Interviewer: The target is ribonuclease E inhibitor RraB from Alphaproteobacteria: MSDETWDWAEQRRDTEFTYAELKKEAGIAPGTVITLDLQFLPAETDSDEEAFMKALSSFGYDVNRYEEDDTVEATVEGVPFTIEDIWVHEERTTKIALARGFAPDGWGFWDPNDDSDEDDADDE

The starting nanobody, numbered sequentially along its chain, is: QVQLVESGGGLVQAEGSLRLSCLVSGDIFYGHSMGWYRQAPGKQREFVARIFGYRYTYYADSVRGRFTISKDNSKKTLYLQMGSLQPEDTAVYYCRLYSRGSYWGQGTQVTVSS

The two are predicted to dock like this:
């Protein structure tokens, strides 16, 4: 699916709905800093996983790939928990994905209180 | 740190039903995709179903229409409702979390007798 035919309004509405539900579920104040995970699945027979992962990395995302179902994940730290700050990343990564035959598969984050250690990210 | 613990497996007759549960404990996460996989003896682990967000679901063709994945965020539990079970559904069923790598449960055995 190309950027021109992608239903951006539907994706935006889904993000707004998800944000509202997660805000209620998590009890997290708007603007709380999160580490955002965005996921993508191949959507075309000619999808280019290597090019997609490379492009995501060039924008500074941490990129992971799941072999069993070809999921690609982009992770970015320092994102304020607001619709607009999440959407910036969602829109950017979705454009990169669509150009390479992938489609967005949602986003999530770990509770920042569970990730709030005094040390750097390599703590268990 | 997250633990995934499956339950609800067992022996059931063909055309029967089972509901599998996956309890998530440890660190709390929101929004990430979760799924079910299965592995029959001598076969590779295969995808069964996946859910992300609050309503988007995907199914392997072999189970579409018979299995339903769902989750209850307040109970931190992922479910797989399995209906119209057949002997070829016999496998160890695994819960999976898709986040910065993979987290897997230890599995629950489902055996469907003819």
């Amino acid at each position: 699916m190309s950027d021109e035919t992608w239903d951006w309004a539907e994706q935006r509405r889904d993000t707004e709905f998800t944000y509202a539900e997660l805000k209620k579920e998590a009890g997290i104040a708007p603007g709380t800093v999160i580490t955002l995970d965005l996921q993508f699945l191949p959507a075309e027979t000619d999808s280019d996983e290597e090019a997609f992962m490379k492009a995501l990395s060039s924008f500074g995302y941490d990129v992971n790939r799941y072999e069993e179902d070809d999921t690609v994940e982009a992770t970015v730290e320092g994102v304020p928990f607001t619709i607009e700050d999440i959407w910036v990343h969602e829109e950017r990564t979705t454009k990169i994905a669509l150009a390479r035959g992938f489609a967005p598969d949602g986003w999530g984050f770990w509770d920042p209180n569970d990730d709030s250690d005094e040390d750097d990210a390599d703590d268990e | 740190q997250v633990q995934l613990v499956e339950s609800g497996g067992g022996l059931v007759q063909a055309e029967g039903s089972l509901r599998l549960s996956c309890l998530v404990s440890g660190d709390i996460f929101y929004g990430h995709s979760m799924g079910w996989y299965r592995q029959a003896p001598g076969k590779q682990r295969e995808f069964v179903a996946r859910i992300f967000g609050y309503r988007y679901t995907y199914y392997a063709d072999s189970v579409r229409g018979r299995f339903t994945i769902s989750k209850d965020n307040s109970k931190k539990t992922l479910y797989l409702q399995m209906g119209s079970l057949q002997p070829e559904d016999t496998a160890v069923y695994y819960c999976r979390l898709y986040s910065r790598g993979s987290y897997w449960g230890q599995g629950t055995q489902v055996t469907v007798s003819s």

Designer: Every structure and effect on binding here is a computed prediction, not a measurement.

Interviewer: The first step is R100->D in the binder's CDR3. The arginine forms a salt bridge with target D37 and touches T35, Y66, E73 and W110. Does the edit tend to improve or spoil binding?

Designer: It tends to spoil predicted binding. The aspartate keeps only target W110, and its charge probably sits poorly near acidic D37 and E73.

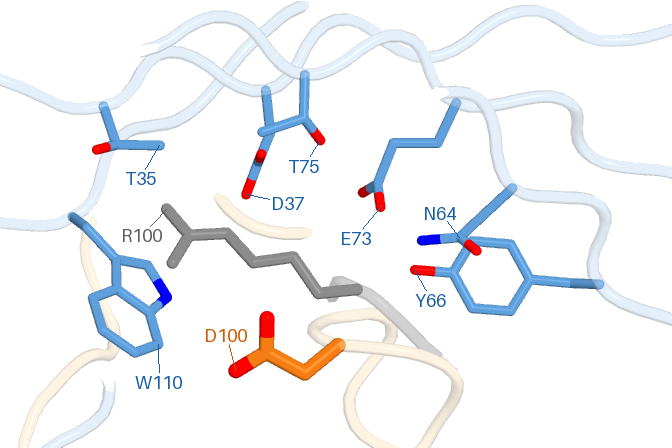
R100->D, old side chain gray and new orange, with target residues including D37, E73 and W110 in blue. These views use one predicted model apiece and draw its polar contacts as dashes; a bond that most other predictions lack is treated as absent in the text.

Interviewer: In CDR1, H32 hydrogen-bonds to target D37 and lies against G108, F109 and W110. How does H32->R bind compared with the parent, the best design so far?

Designer: More weakly, by prediction. Arginine pairs with target D37 and bonds to the F109 backbone, but loses histidine's packing, suggesting that shape outweighs charge here.

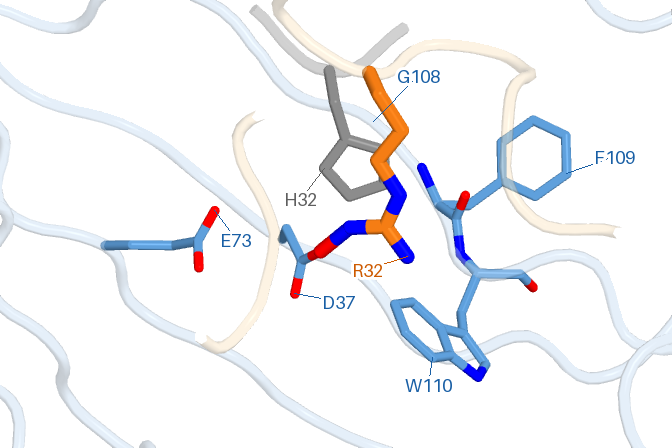
H32->R beside target D37, G108, F109 and W110.

Interviewer: CDR3's S102 only grazes target Y66. Does the S102->D variant hold on more tightly?

Designer: Seemingly yes, as modelled, and it becomes the parent. Aspartate rests against target Y66. Binder R45 takes over the salt bridge to target E68 from binder R96, which now bonds to the target's E67 backbone. The benefit may be indirect.

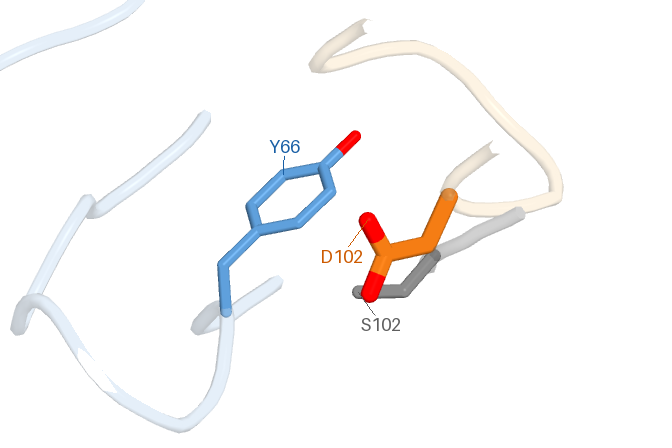
S102->D beside target Y66.

Interviewer: In this parent, binder H32 still meets target D37, G108 and F109. Is binding worse or better with H32->R here?

Designer: Far worse, in the prediction. Arginine pairs with target D37 and touches W110, but again gives up the fit against G108 and F109, for which a salt bridge apparently cannot compensate.

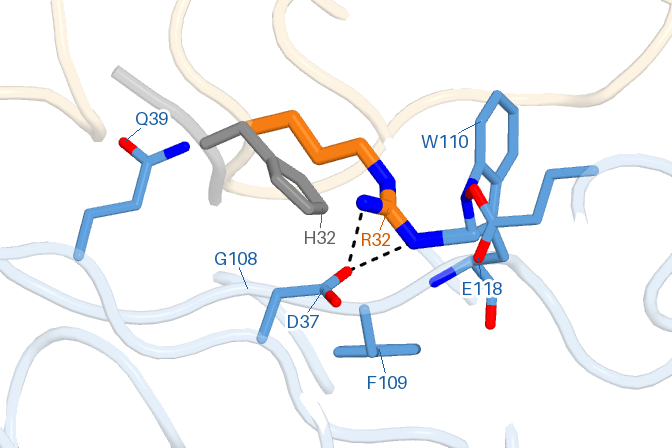
H32->R with target D37, Q39, G108, F109 and W110.

Interviewer: CDR2's Y58 touches target L41 and hydrogen-bonds to D105, while CDR3's S99 bonds to target Y66 and W110. Do Y58->R and S99->F together weaken the interaction?

Designer: No, the predicted interaction tightens, and both carry forward. Arginine keeps target L41 and forms a salt bridge with D105. Phenylalanine keeps the backbone bond to target Y66 and leans on W110. Charge pairing and aromatic packing could each help, but neither is isolated.

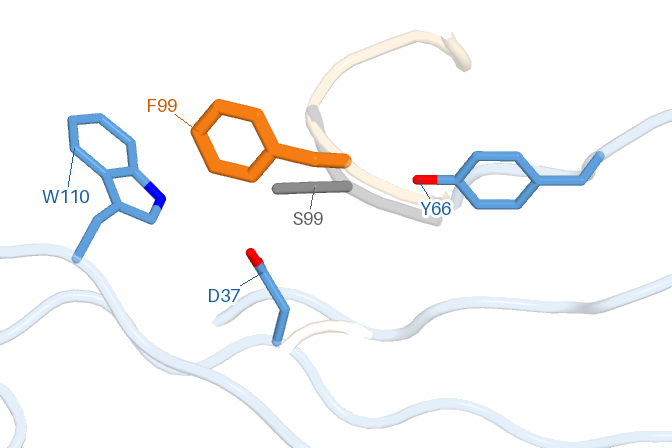
S99->F with target D37, Y66 and W110.

Interviewer: In CDR1, I28 skims target W110 and D114, while Y30 lies against target E25, A26 and F109. Do I28->P and Y30->R together improve or spoil binding?

Designer: They are expected to spoil it. Proline touches target D114; arginine keeps A26 and F109 but loses E25, as does binder Y54. Either the missing aromatic ring or a stiffer loop could be responsible.

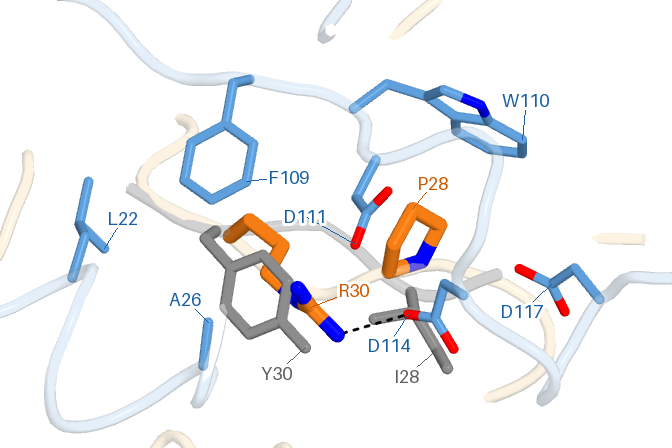
I28->P and Y30->R with target A26, F109, W110 and D114.

Interviewer: CDR2's R50 bridges target D69 and D105, bonds to T71 and touches L41. Binder R100 now rests on target W110. How does R50->K with R100->F compare with the parent?

Designer: It is modelled to bind more weakly. Lysine keeps the polar contacts but loses target L41, and phenylalanine leaves W110. Binder Y37 also loses its bond to target D69. Either edit might account for the decline.

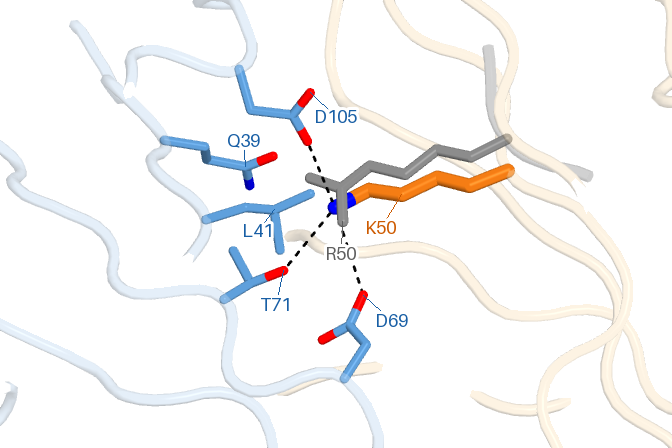
R50->K with target L41, D69, T71 and D105.

Interviewer: CDR2's F52 sits against target D105 and G106. Does F52->G give a tighter hold?

Designer: The prediction says yes, and this becomes the parent. Glycine hardly contacts anything, but binder G53 gains a backbone-to-backbone hydrogen bond with target D105, and binder S33 a backbone bond to target Q39. Removing the ring probably lets the loop settle closer.

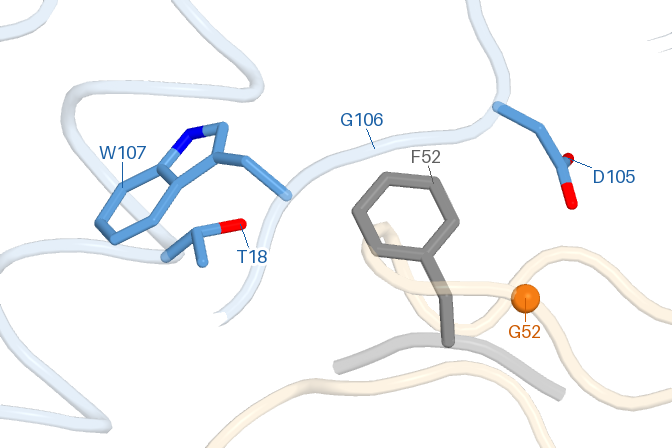
F52->G with target T18, D105, G106 and W107.

Interviewer: Binder G53 makes that bond to target D105, and binder R100 contacts target Y66 and W110. Is binding worse or better with G53->P plus R100->Y?

Designer: Worse, as computed. Proline touches target D105, G106 and W107 but loses the backbone bond, plausibly because it has no amide hydrogen. Tyrosine merely brushes target Y66, so both edits may contribute.

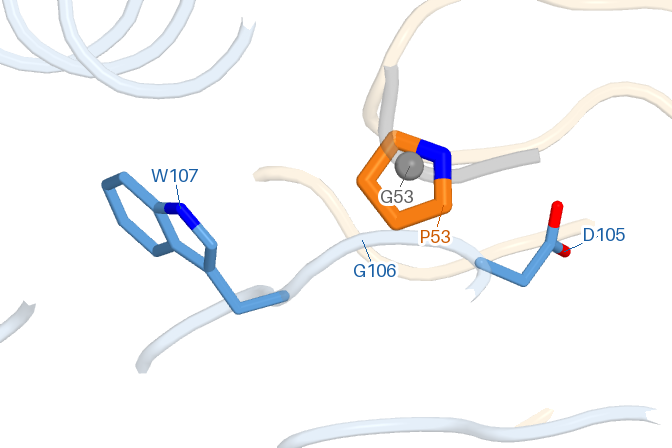
G53->P beside target D105, G106 and W107.

Interviewer: CDR3's G101 lightly touches target N64 and Y66. Does G101->Y weaken the interaction?

Designer: Yes, it weakens the modelled interaction. Tyrosine finds no lasting partner, and binder G53 loses its bond to target D105. The added bulk may shift how the nanobody sits.

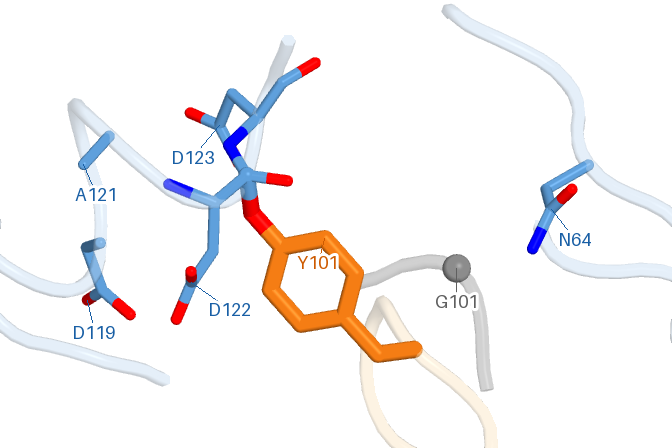
G101->Y with target N64, D119, A121 and D122.

Interviewer: CDR2's Y54 hydrogen-bonds to target Q11 and E90 and nestles against D14, D105 and G106. Does Y54->G tend to improve or spoil binding?

Designer: It tends to spoil it in the prediction. Glycine only grazes target T18, and binder Y56 loses its bond to target D14. The ring seems to fill space that glycine leaves empty.

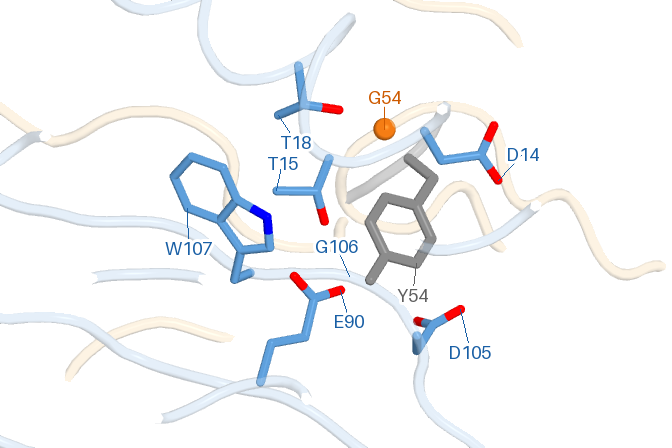
Y54->G with target D14, T18, E90, D105 and G106.

Interviewer: CDR2's T57 has no stable contact with the target. How does T57->P bind compared with the parent?

Designer: About as the parent does, by prediction, so it is not kept. Proline finds no partner either, which probably explains the tolerance.

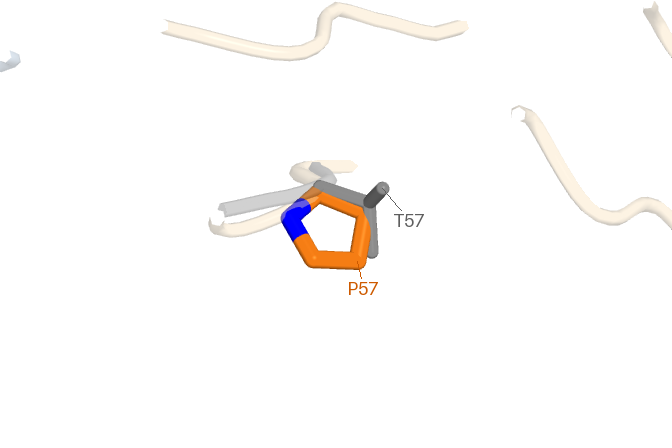
T57->P, with no target residue near enough to draw.

Interviewer: Binder Y54 bonds to target Q11 and E90, and binder D102 leans on target Y66. Do Y54->F and D102->G together tighten the grip?

Designer: Seemingly not; the computed grip stays similar, and the parent stands. Phenylalanine lies against target Q11, D14, T15, G106 and W107, while glycine scarcely reaches Y66. The ring may matter more than its hydroxyl, though the edits could offset each other.

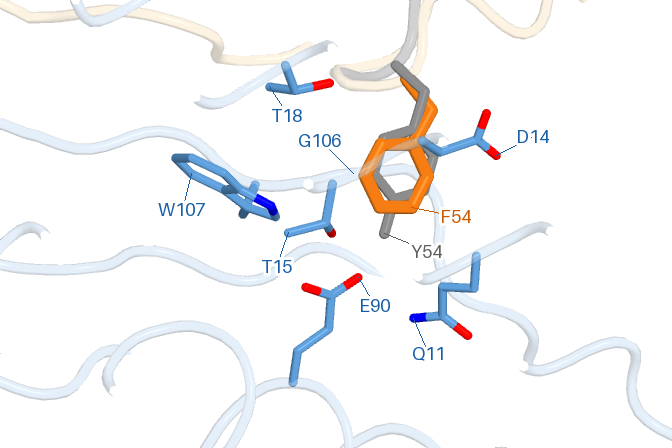
Y54->F with target Q11, D14, T15, G106 and W107.

Interviewer: Binder H32 still bonds to target D37 and covers G108 and F109. Is binding worse or better with H32->A?

Designer: Predicted binding is worse. Alanine holds none of those contacts. Since arginine also fares badly, this site appears to suit a compact ring that can hydrogen-bond.

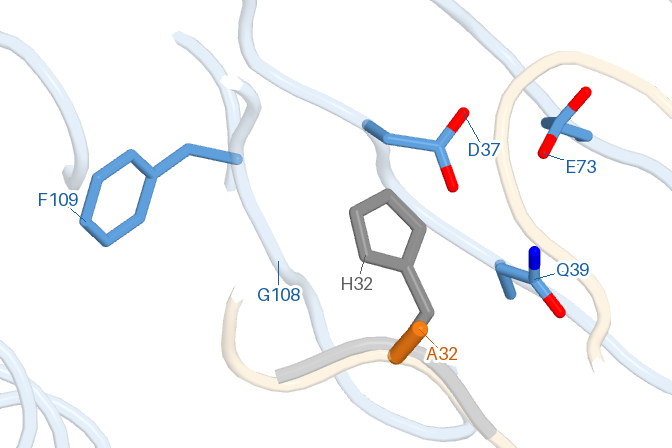
H32->A with target D37, Q39, G108 and F109.

Interviewer: Binder G52 makes only faint contact with target D105. Does G52->L weaken the interaction?

Designer: Yes, it is expected to. Leucine touches target D105 and G106, as phenylalanine does, and the backbone bonds from binder S33 and G53 disappear. This supports the idea that bulk here holds the backbones apart.

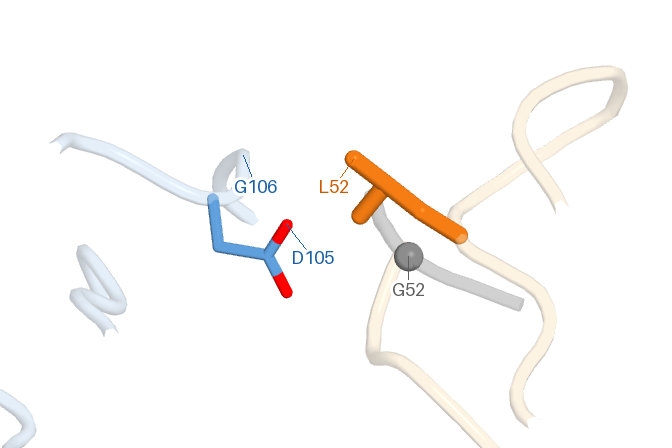
G52->L beside target D105 and G106.

Interviewer: CDR2's R55 just brushes target E21. Does R55->E improve or spoil binding?

Designer: It seems to do neither in the prediction, so arginine stays. Glutamate has no steady partner, and the position is probably too peripheral for its charge to matter.

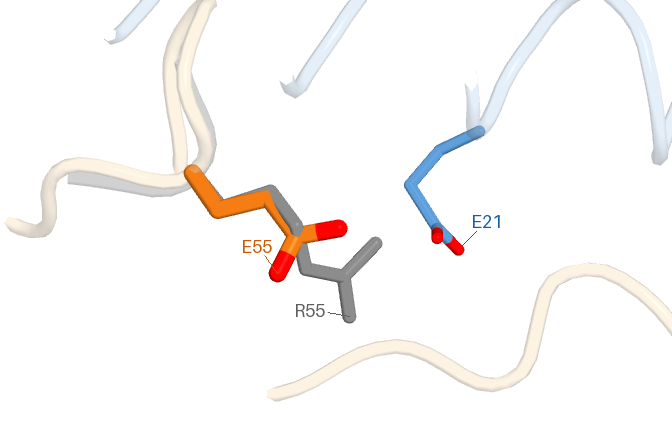
R55->E near target E21.

Interviewer: CDR3's Y98 bonds through its backbone to target Q39, hydrogen-bonds to D69 and lies against Y66 and T71. How does Y98->L compare with the parent?

Designer: Its modelled binding is much the same, and tyrosine stays. Leucine loses target D69 but retains the backbone bond and the packing with Y66 and T71, which apparently suffice.

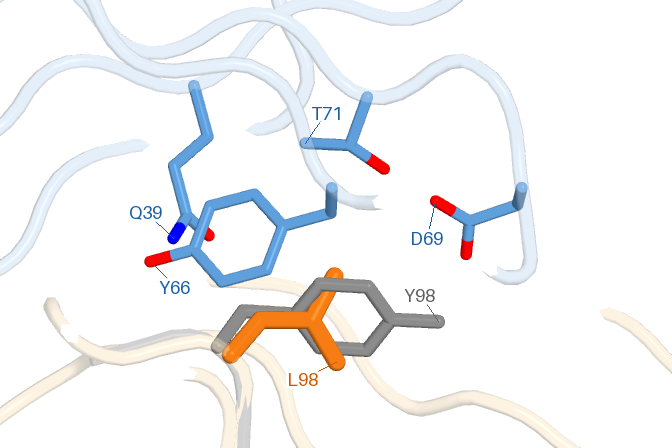
Y98->L with target Q39, Y66, D69 and T71.

Interviewer: Binder Y54 sits among the target's acidic D14, E90 and D105. Does the Y54->R variant hold on more tightly?

Designer: Seemingly not; its predicted grip loosens. Arginine touches target F17 instead of pairing with those acids, and binder Y56 and N73 lose hydrogen bonds. Aromatic fit appears to count for more than opposite charge.

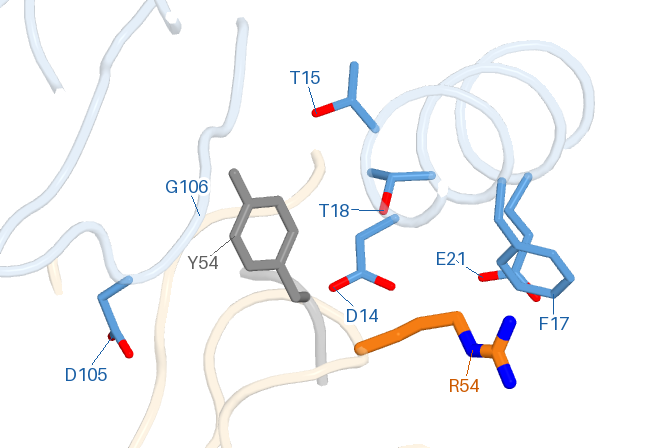
Y54->R with target D14, F17, E21 and D105.

Interviewer: Which design comes out best overall?

Designer: The one carrying F52->G, Y58->R, S99->F and S102->D. Its predicted binding is far better than the starting design's, and its interface is modelled with confidence. Its sequence is: QVQLVESGGGLVQAEGSLRLSCLVSGDIFYGHSMGWYRQAPGKQREFVARIGGYRYTRYADSVRGRFTISKDNSKKTLYLQMGSLQPEDTAVYYCRLYFRGDYWGQGTQVTVSS

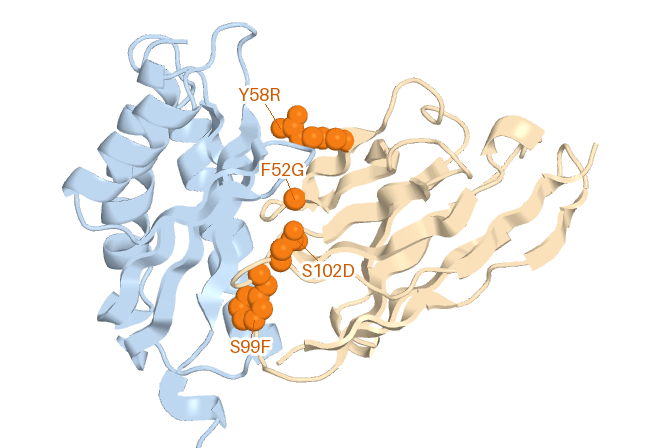
The final complex, target pale blue and binder pale orange, with side chains that differ from the start as orange spheres.

Interviewer: What does this target want from a binder?

Designer: The predictions favor positive side chains where they reach the target's acids: binder R45 at target E68, binder R50 and R96 at target D69, and binder R50 and R58 at target D105.

They favor rings where packing matters: binder Y30 and H32 around target F109, with the histidine also bonding to D37, and an aromatic at binder position 54. Glycines at binder positions 52 and 53 appear to let the backbone meet the target strand at D105. In CDR3, binder F99 and R100 meet target Y66 and W110, binder D102 adds contact with Y66, and binder position 98 accepts tyrosine or leucine.

The predictions disfavor bulk at binder positions 52 and 101, aspartate at 100, and tiny side chains at 32 or 54. They also disfavor arginine at those last two positions, so a nearby acid is not reason enough to replace a well-fitted ring.